The surface covered by the binder, a nanobody, comprised two helical stretches and adjoining loops of a DUF1904 domain-containing protein from Shewanella. Nothing was measured experimentally; all structures and effects on binding were computed predictions.

Target sequence: MPHIRVSGIPEAAVATLSIDLLKALADICQAKPESFILDWINSNSYRDGDQIKDIAQVEVLWFPKDPETHHRAQTVIREALLKVYPGLKHVIVMFRELEPSTYYKDGQHY

Starting binder: EVQLVESGGGLVQAGGSLRLSCAASGSTSSILASRWYRQAPGKQRELVASIINNGLTYYVDSVKGRFTISRDNAENTLYLQMNSLKPEDTAVYYCWDFRLSSFAYDYWGQGTQVTVSS

Numbering ran sequentially along each chain and followed no antibody scheme. Each candidate carried replacements in the template, the best binder up to that point. Residues below belong to the binder unless assigned to the target.

The first candidate combined S30G, N53R, N54T and S101T. In CDR2, Asn53 lay against target Ile19, and Asn54 hydrogen-bonded to target Ala12 and Thr16; both serines only grazed the surface. Compared with the starting binder, the replacements produced tighter predicted binding and were kept. Thr54 retained those bonds, added a backbone hydrogen bond to target Thr16 and packed against target Ala15 and Thr16, while Arg53 stayed on target Ile19. Threonine's combination of hydroxyl and methyl groups may have suited this helix, although its contribution was not isolated.

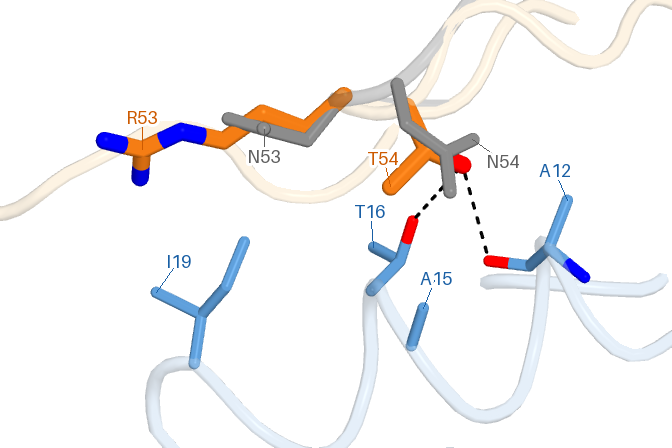
N54T and N53R beside target Ala12, Ala15, Thr16 and Ile19, with old side chains gray, new ones orange and target residues blue. The close-ups each come from a single predicted structure, whose polar contacts are dashed; the text counts only contacts that most of the models share.

G30S, L32F, Y58L and T101F came next. Leu32 in CDR1 had contacted target Thr16, Ile19 and Asp20, and Tyr58 in CDR2 had rested on target Pro86. This variant was predicted to engage the target far less strongly than the template did. No reliable pose emerged; crowding by Phe32 or loss of the tyrosine ring could have been responsible.

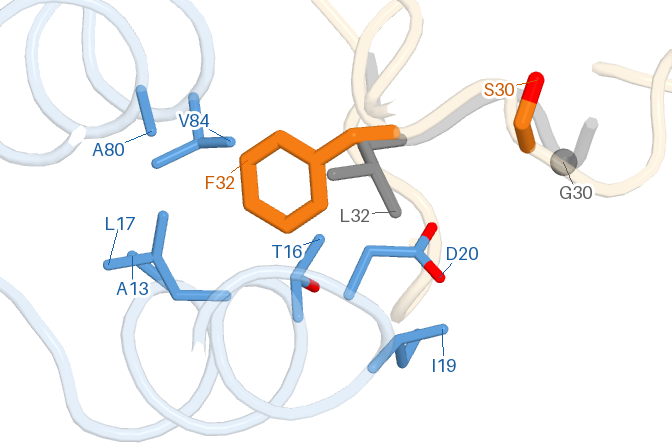
L32F and G30S overlaid on the template's pose, near target Thr16, Ile19 and Asp20.

A104I and D106E altered CDR3, where Ala104 touched target Glu79 and Asp106 formed a salt bridge with target Lys83. The prediction was enhanced binding, and both replacements entered the template. Ile104 reached target Glu79, Ala80 and Lys83, while Glu106 kept the salt bridge and also packed against that lysine. The larger side chains probably covered more of the helix without sacrificing the charge pair.

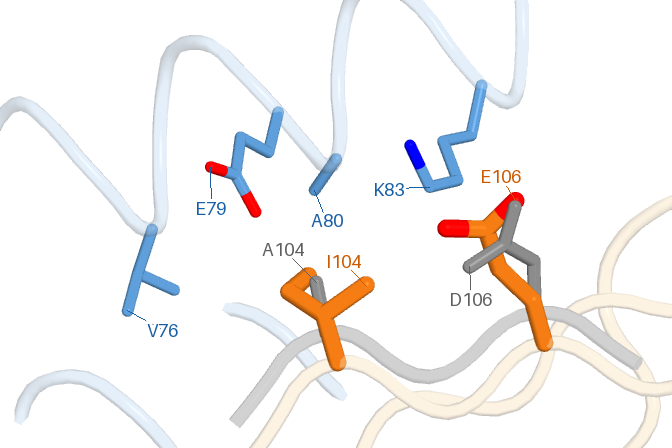
A104I and D106E beside target Val76, Glu79, Ala80 and Lys83.

Y58S and T101G removed a ring lying on target Pro86 and Gly87 and a side chain skimming target Ala24. This binder was expected to bind far less avidly than the template. It could not be placed with confidence. Lost ring packing seemed the likelier cause, though glycine might also have loosened CDR3.

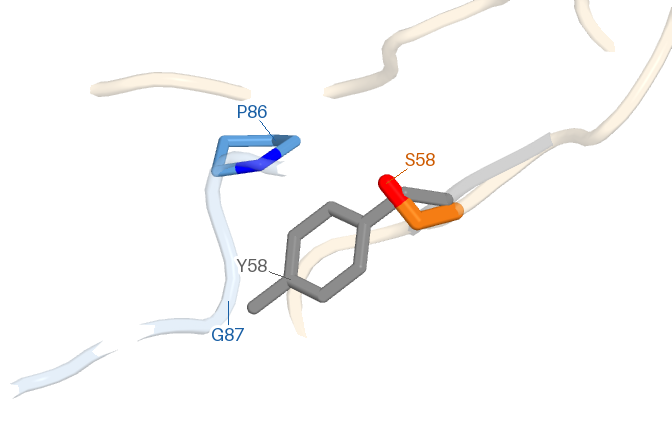
Y58S overlaid on the template's pose, near target Pro86 and Gly87.

L100Q, T101V, S102T and I104L all fell in CDR3. Leu100 had contacted target Asp20, Leu21 and Ala24, Ser102 had hydrogen-bonded to target Asp27, and Ile104 had covered the other helix. In the modelled complex, the set was strongly affinity-reducing. Its geometry was uncertain, but polar glutamine may have substituted poorly for leucine.

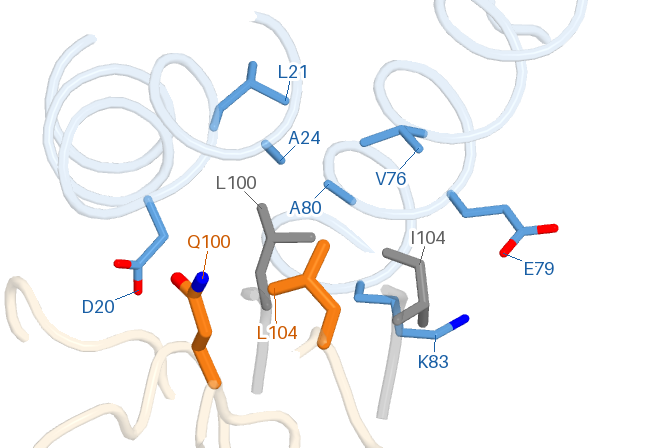
L100Q and I104L overlaid on the template's pose, near target Leu21, Ala24, Glu79 and Ala80.

R99Q and Y105L replaced two CDR3 residues that made no lasting contact with the target. Relative to the template, they produced tighter computed binding and were carried forward. Neither new residue touched the target consistently, and Ser102 lost its packing on target Asp27 while keeping the hydrogen bond. The contacts did not explain the gain.

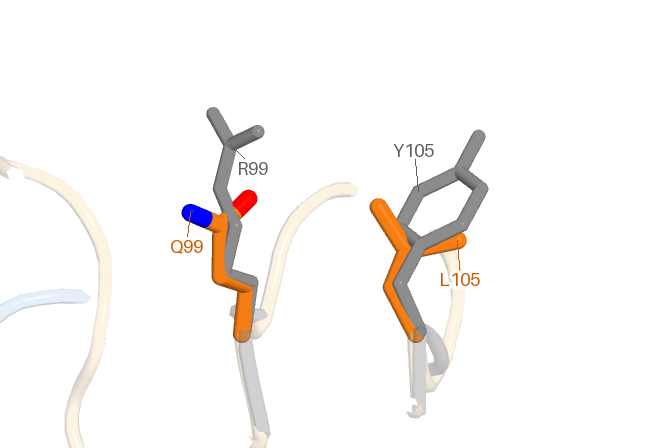
R99Q and Y105L, with no target residue close enough to draw.

R35T was paired with L56Y. Arg35 had hydrogen-bonded to the backbone of target Leu82 and Lys83, and Leu56 in CDR2 had lain against target Pro10, Ala12 and Tyr85. In the prediction, this variant engaged the target less strongly than the template did. Tyr56 kept the same partners, but Thr35 had no persistent ones, presumably being too short to reach the carbonyls at the helix end.

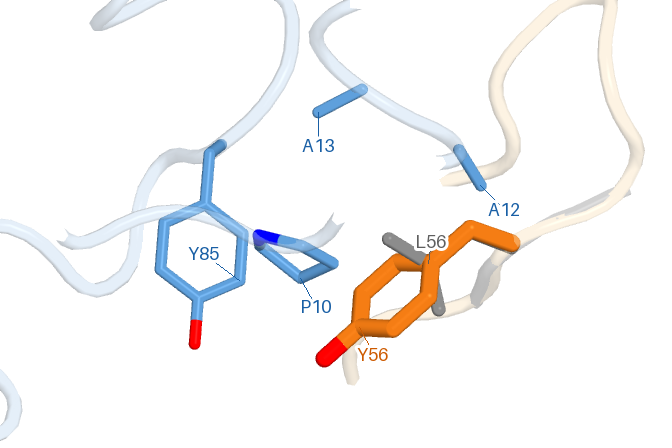
L56Y beside target Pro10, Ala12, Ala13 and Tyr85.

L56W and W96Q changed the same leucine and a tryptophan resting on target Lys83. The predicted result was greatly reduced binding. Trp56 retained the leucine's partners, whereas Gln96 lost steady contact and packing on target Ala15 and Ile19 diminished. A new salt bridge from Arg53 to target Asp20 did not compensate. Removing the aromatic face from the lysine plausibly contributed, as might bulk at position 56.

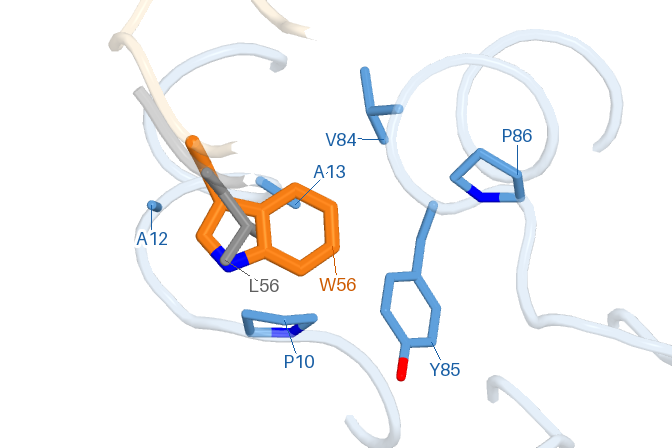
L56W beside target Pro10, Ala12, Tyr85 and Pro86.

Another candidate joined L56W to R35K, shortening the side chain that bonded to target Leu82 and Lys83. It was expected to bind much less avidly than the template. Lys35 bonded only to the backbone of target Lys83, suggesting that an amine could not replace arginine's broader guanidinium group. Trp56 again kept its neighbours but could not be excluded as a cause.

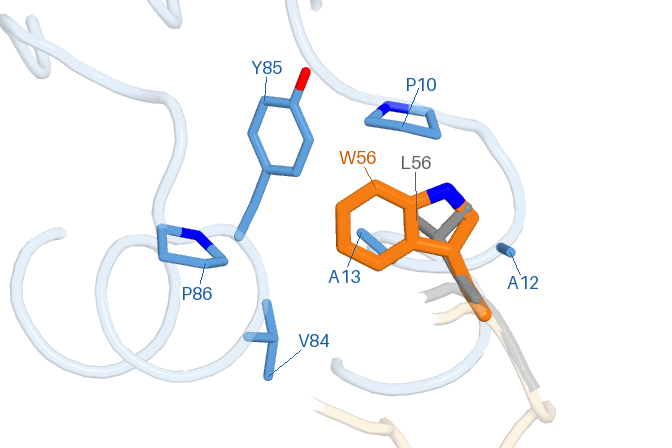
L56W among target Pro10, Ala12, Val84 and Tyr85.

S50M, L56D, L100Y and T101K were introduced together. Ser50 had touched target Pro86, the two leucines had covered patches around target Pro10 and Leu21, and Thr101 was peripheral. The combination was computed to be sharply affinity-reducing. No dependable pose was found; charge on a nonpolar patch, or bulk at positions 50 and 100, may have interfered.

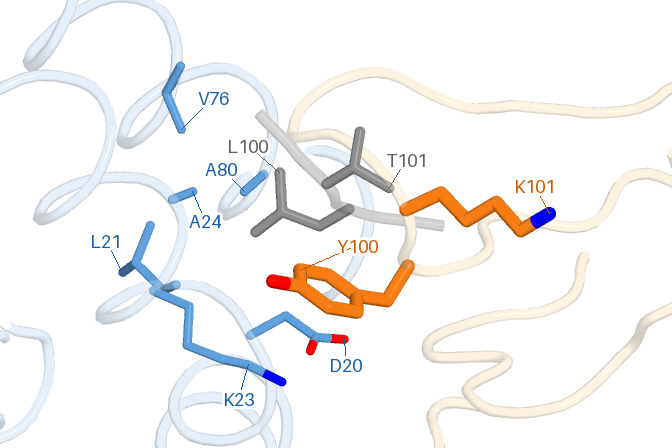
L100Y and T101K overlaid on the template's pose, near target Asp20, Leu21, Lys23 and Ala24.

L32M and F98L exchanged one hydrophobic residue for another at each site. Leu32 had lain on target Thr16 and Ile19, and Phe98 on target Ala80, Lys83 and Val84. Against the template, the pair produced far looser predicted binding. New contacts could not be assigned, but the result suggested that shape mattered as well as hydrophobicity.

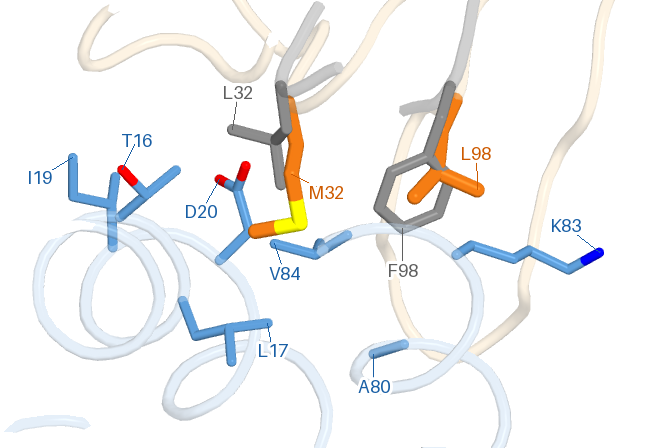
L32M and F98L beside target Thr16, Ile19, Ala80, Lys83 and Val84.

L32E and S50E replaced the leucine on target Thr16 and Ile19 and the serine on target Pro86. The modelled variant engaged the target much less strongly than the template did. Its placement was unresolved. Burying carboxylates against these uncharged residues would probably have cost favorable interactions with water.

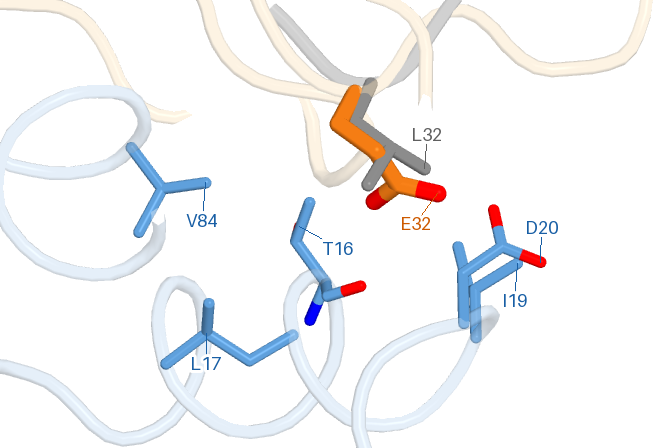
L32E overlaid on the template's pose, near target Thr16, Ile19 and Asp20.

L32R and S102K put positive charges in place of that leucine and the serine bonded to target Asp27. The calculation indicated greatly reduced binding. Despite the nearby target Asp20 and Asp27, no trustworthy pose appeared, perhaps because long charged chains could not reproduce the close fit of the originals.

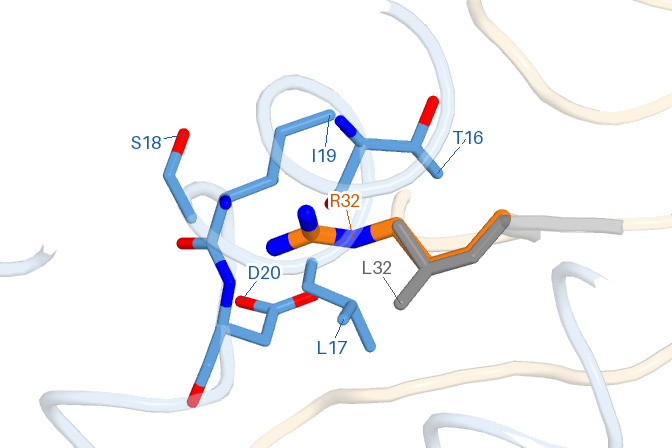
L32R overlaid on the template's pose, near target Thr16, Ile19 and Asp20.

R35I, S50D, R53K and I104L spanned the interface. Arg35 and Ser50 had both met target Pro86, Arg53 had touched target Ile19, and Ile104 had covered target Glu79 and Ala80. This binder was predicted to bind far less avidly than the template. No pose was secure, although isoleucine's inability to supply arginine's hydrogen bonds offered one explanation.

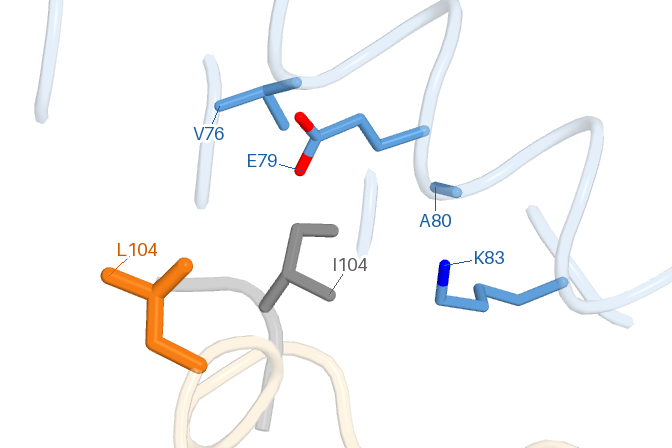
I104L overlaid on the template's pose, near target Val76, Glu79, Ala80 and Lys83.

A33W and I52N changed an alanine that brushed target Lys83 and an isoleucine seated against target Ala13, Thr16 and Val84. For the predicted complex, this was a large affinity-reducing change. The arrangement remained uncertain; tryptophan may have lacked room, and asparagine may have suited the largely nonpolar patch between the helices poorly.

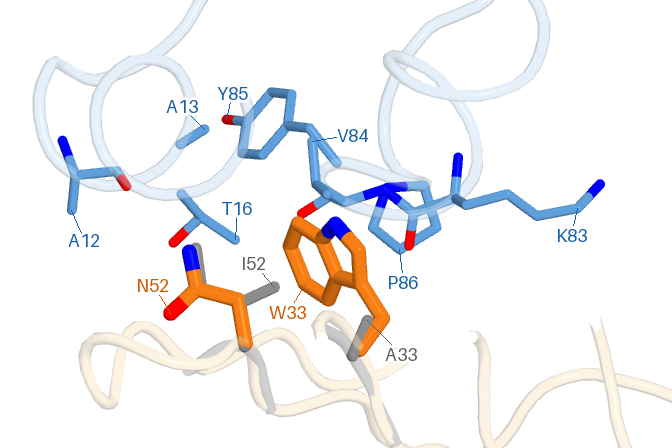
I52N and A33W overlaid on the template's pose, near target Ala13, Thr16, Lys83 and Val84.

Y58R and E106D replaced the ring on target Pro86 and Gly87 and shortened the acid paired with target Lys83. Compared with the template, they produced much looser modelled binding. Arg58 contacted target Tyr85 and hydrogen-bonded to the backbone of target Pro86, while Asp106 kept the salt bridge without the packing. Polar contacts apparently did not make up for the surface contact lost.

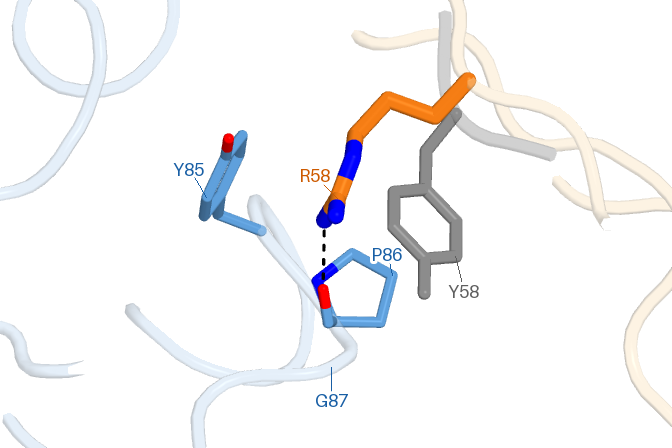
Y58R beside target Tyr85, Pro86 and Gly87.

L32A, I52V, F98D and L100Y altered hydrophobic residues that together covered both helices, including target Ile19, Leu21, Ala80 and Val84. The variant was computed to engage the target far less strongly than the template did. It had no well-defined pose, plausibly because smaller side chains and a new charge disrupted the central packing.

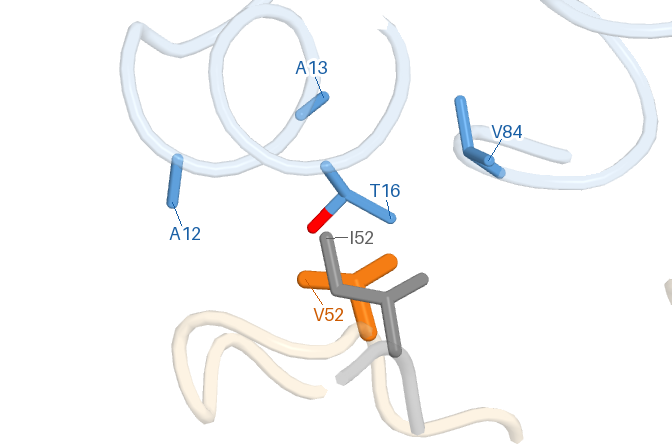
I52V overlaid on the template's pose, near target Ala12, Ala13, Thr16 and Val84.

R53N, Q99R, I104A and L105Y restored starting residues. Arg53 had touched target Ile19, and Ile104 target Glu79 and Ala80; the other two lacked stable contacts. The prediction was a large reduction in binding. Asn53 merely grazed target Thr16, Ala104 reached only target Glu79, and Leu32 and Thr54 lost contact with target Ile19 and Ala15, respectively. Thinner packing was a likely contributor, though no single reversal was isolated.

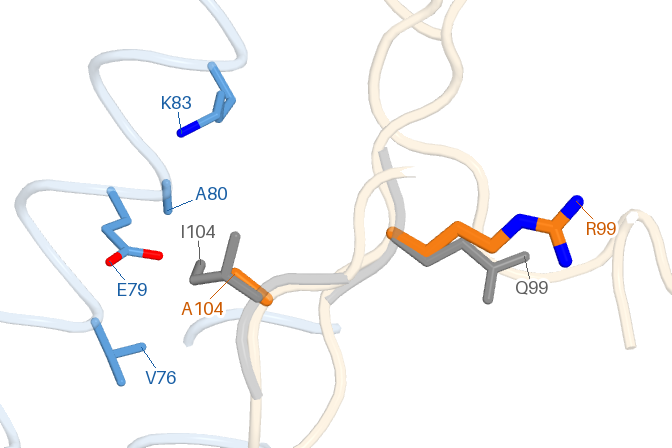
I104A and Q99R with target Val76, Glu79, Ala80 and Lys83.

The best design overall was the sixth candidate, carrying S30G, N53R, N54T, R99Q, S101T, A104I, Y105L and D106E. Its interface was modelled with confidence, and its predicted binding was far better than that of the starting binder.

Final binder: EVQLVESGGGLVQAGGSLRLSCAASGSTSGILASRWYRQAPGKQRELVASIIRTGLTYYVDSVKGRFTISRDNAENTLYLQMNSLKPEDTAVYYCWDFQLTSFILEYWGQGTQVTVSS

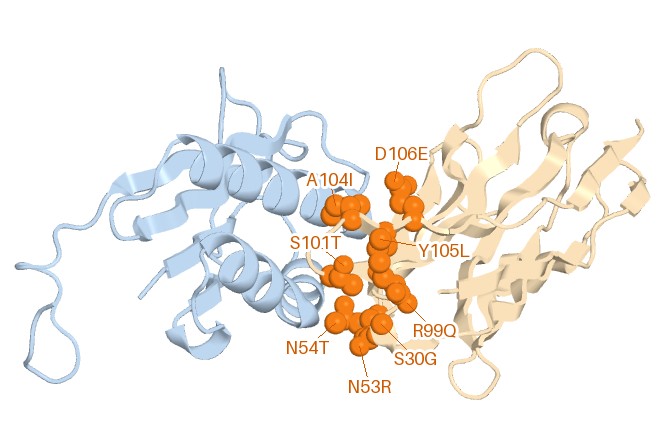
The final complex, with the target pale blue, the binder pale orange and side chains that differ from the start as orange spheres.

Taken together, the predictions favored closely fitted hydrophobic side chains across both helices: Leu32, Ile52, Phe98, Leu100 and Ile104. At the loops they favored Leu56 on target Pro10 and Tyr85, with small Ser50 and aromatic Tyr58 on target Pro86. Target Lys83 was a focal point, receiving a backbone hydrogen bond from Arg35, aromatic packing from Trp96 and Phe98, and a salt bridge from Glu106. Small hydroxyl residues, Thr54 and Ser102, supplied hydrogen bonds to target Thr16 and Asp27, respectively, and the long chain of Arg53 covered target Ile19.

The predictions disfavored shortening Arg35, removing the rings at positions 58, 96 and 98, adding bulk at positions 33, 50 and 56, and placing charged or polar groups at the hydrophobic sites. Every candidate that changed Leu32 was also predicted to bind far more weakly. Because replacements were always made in groups, each single-position preference remained an inference.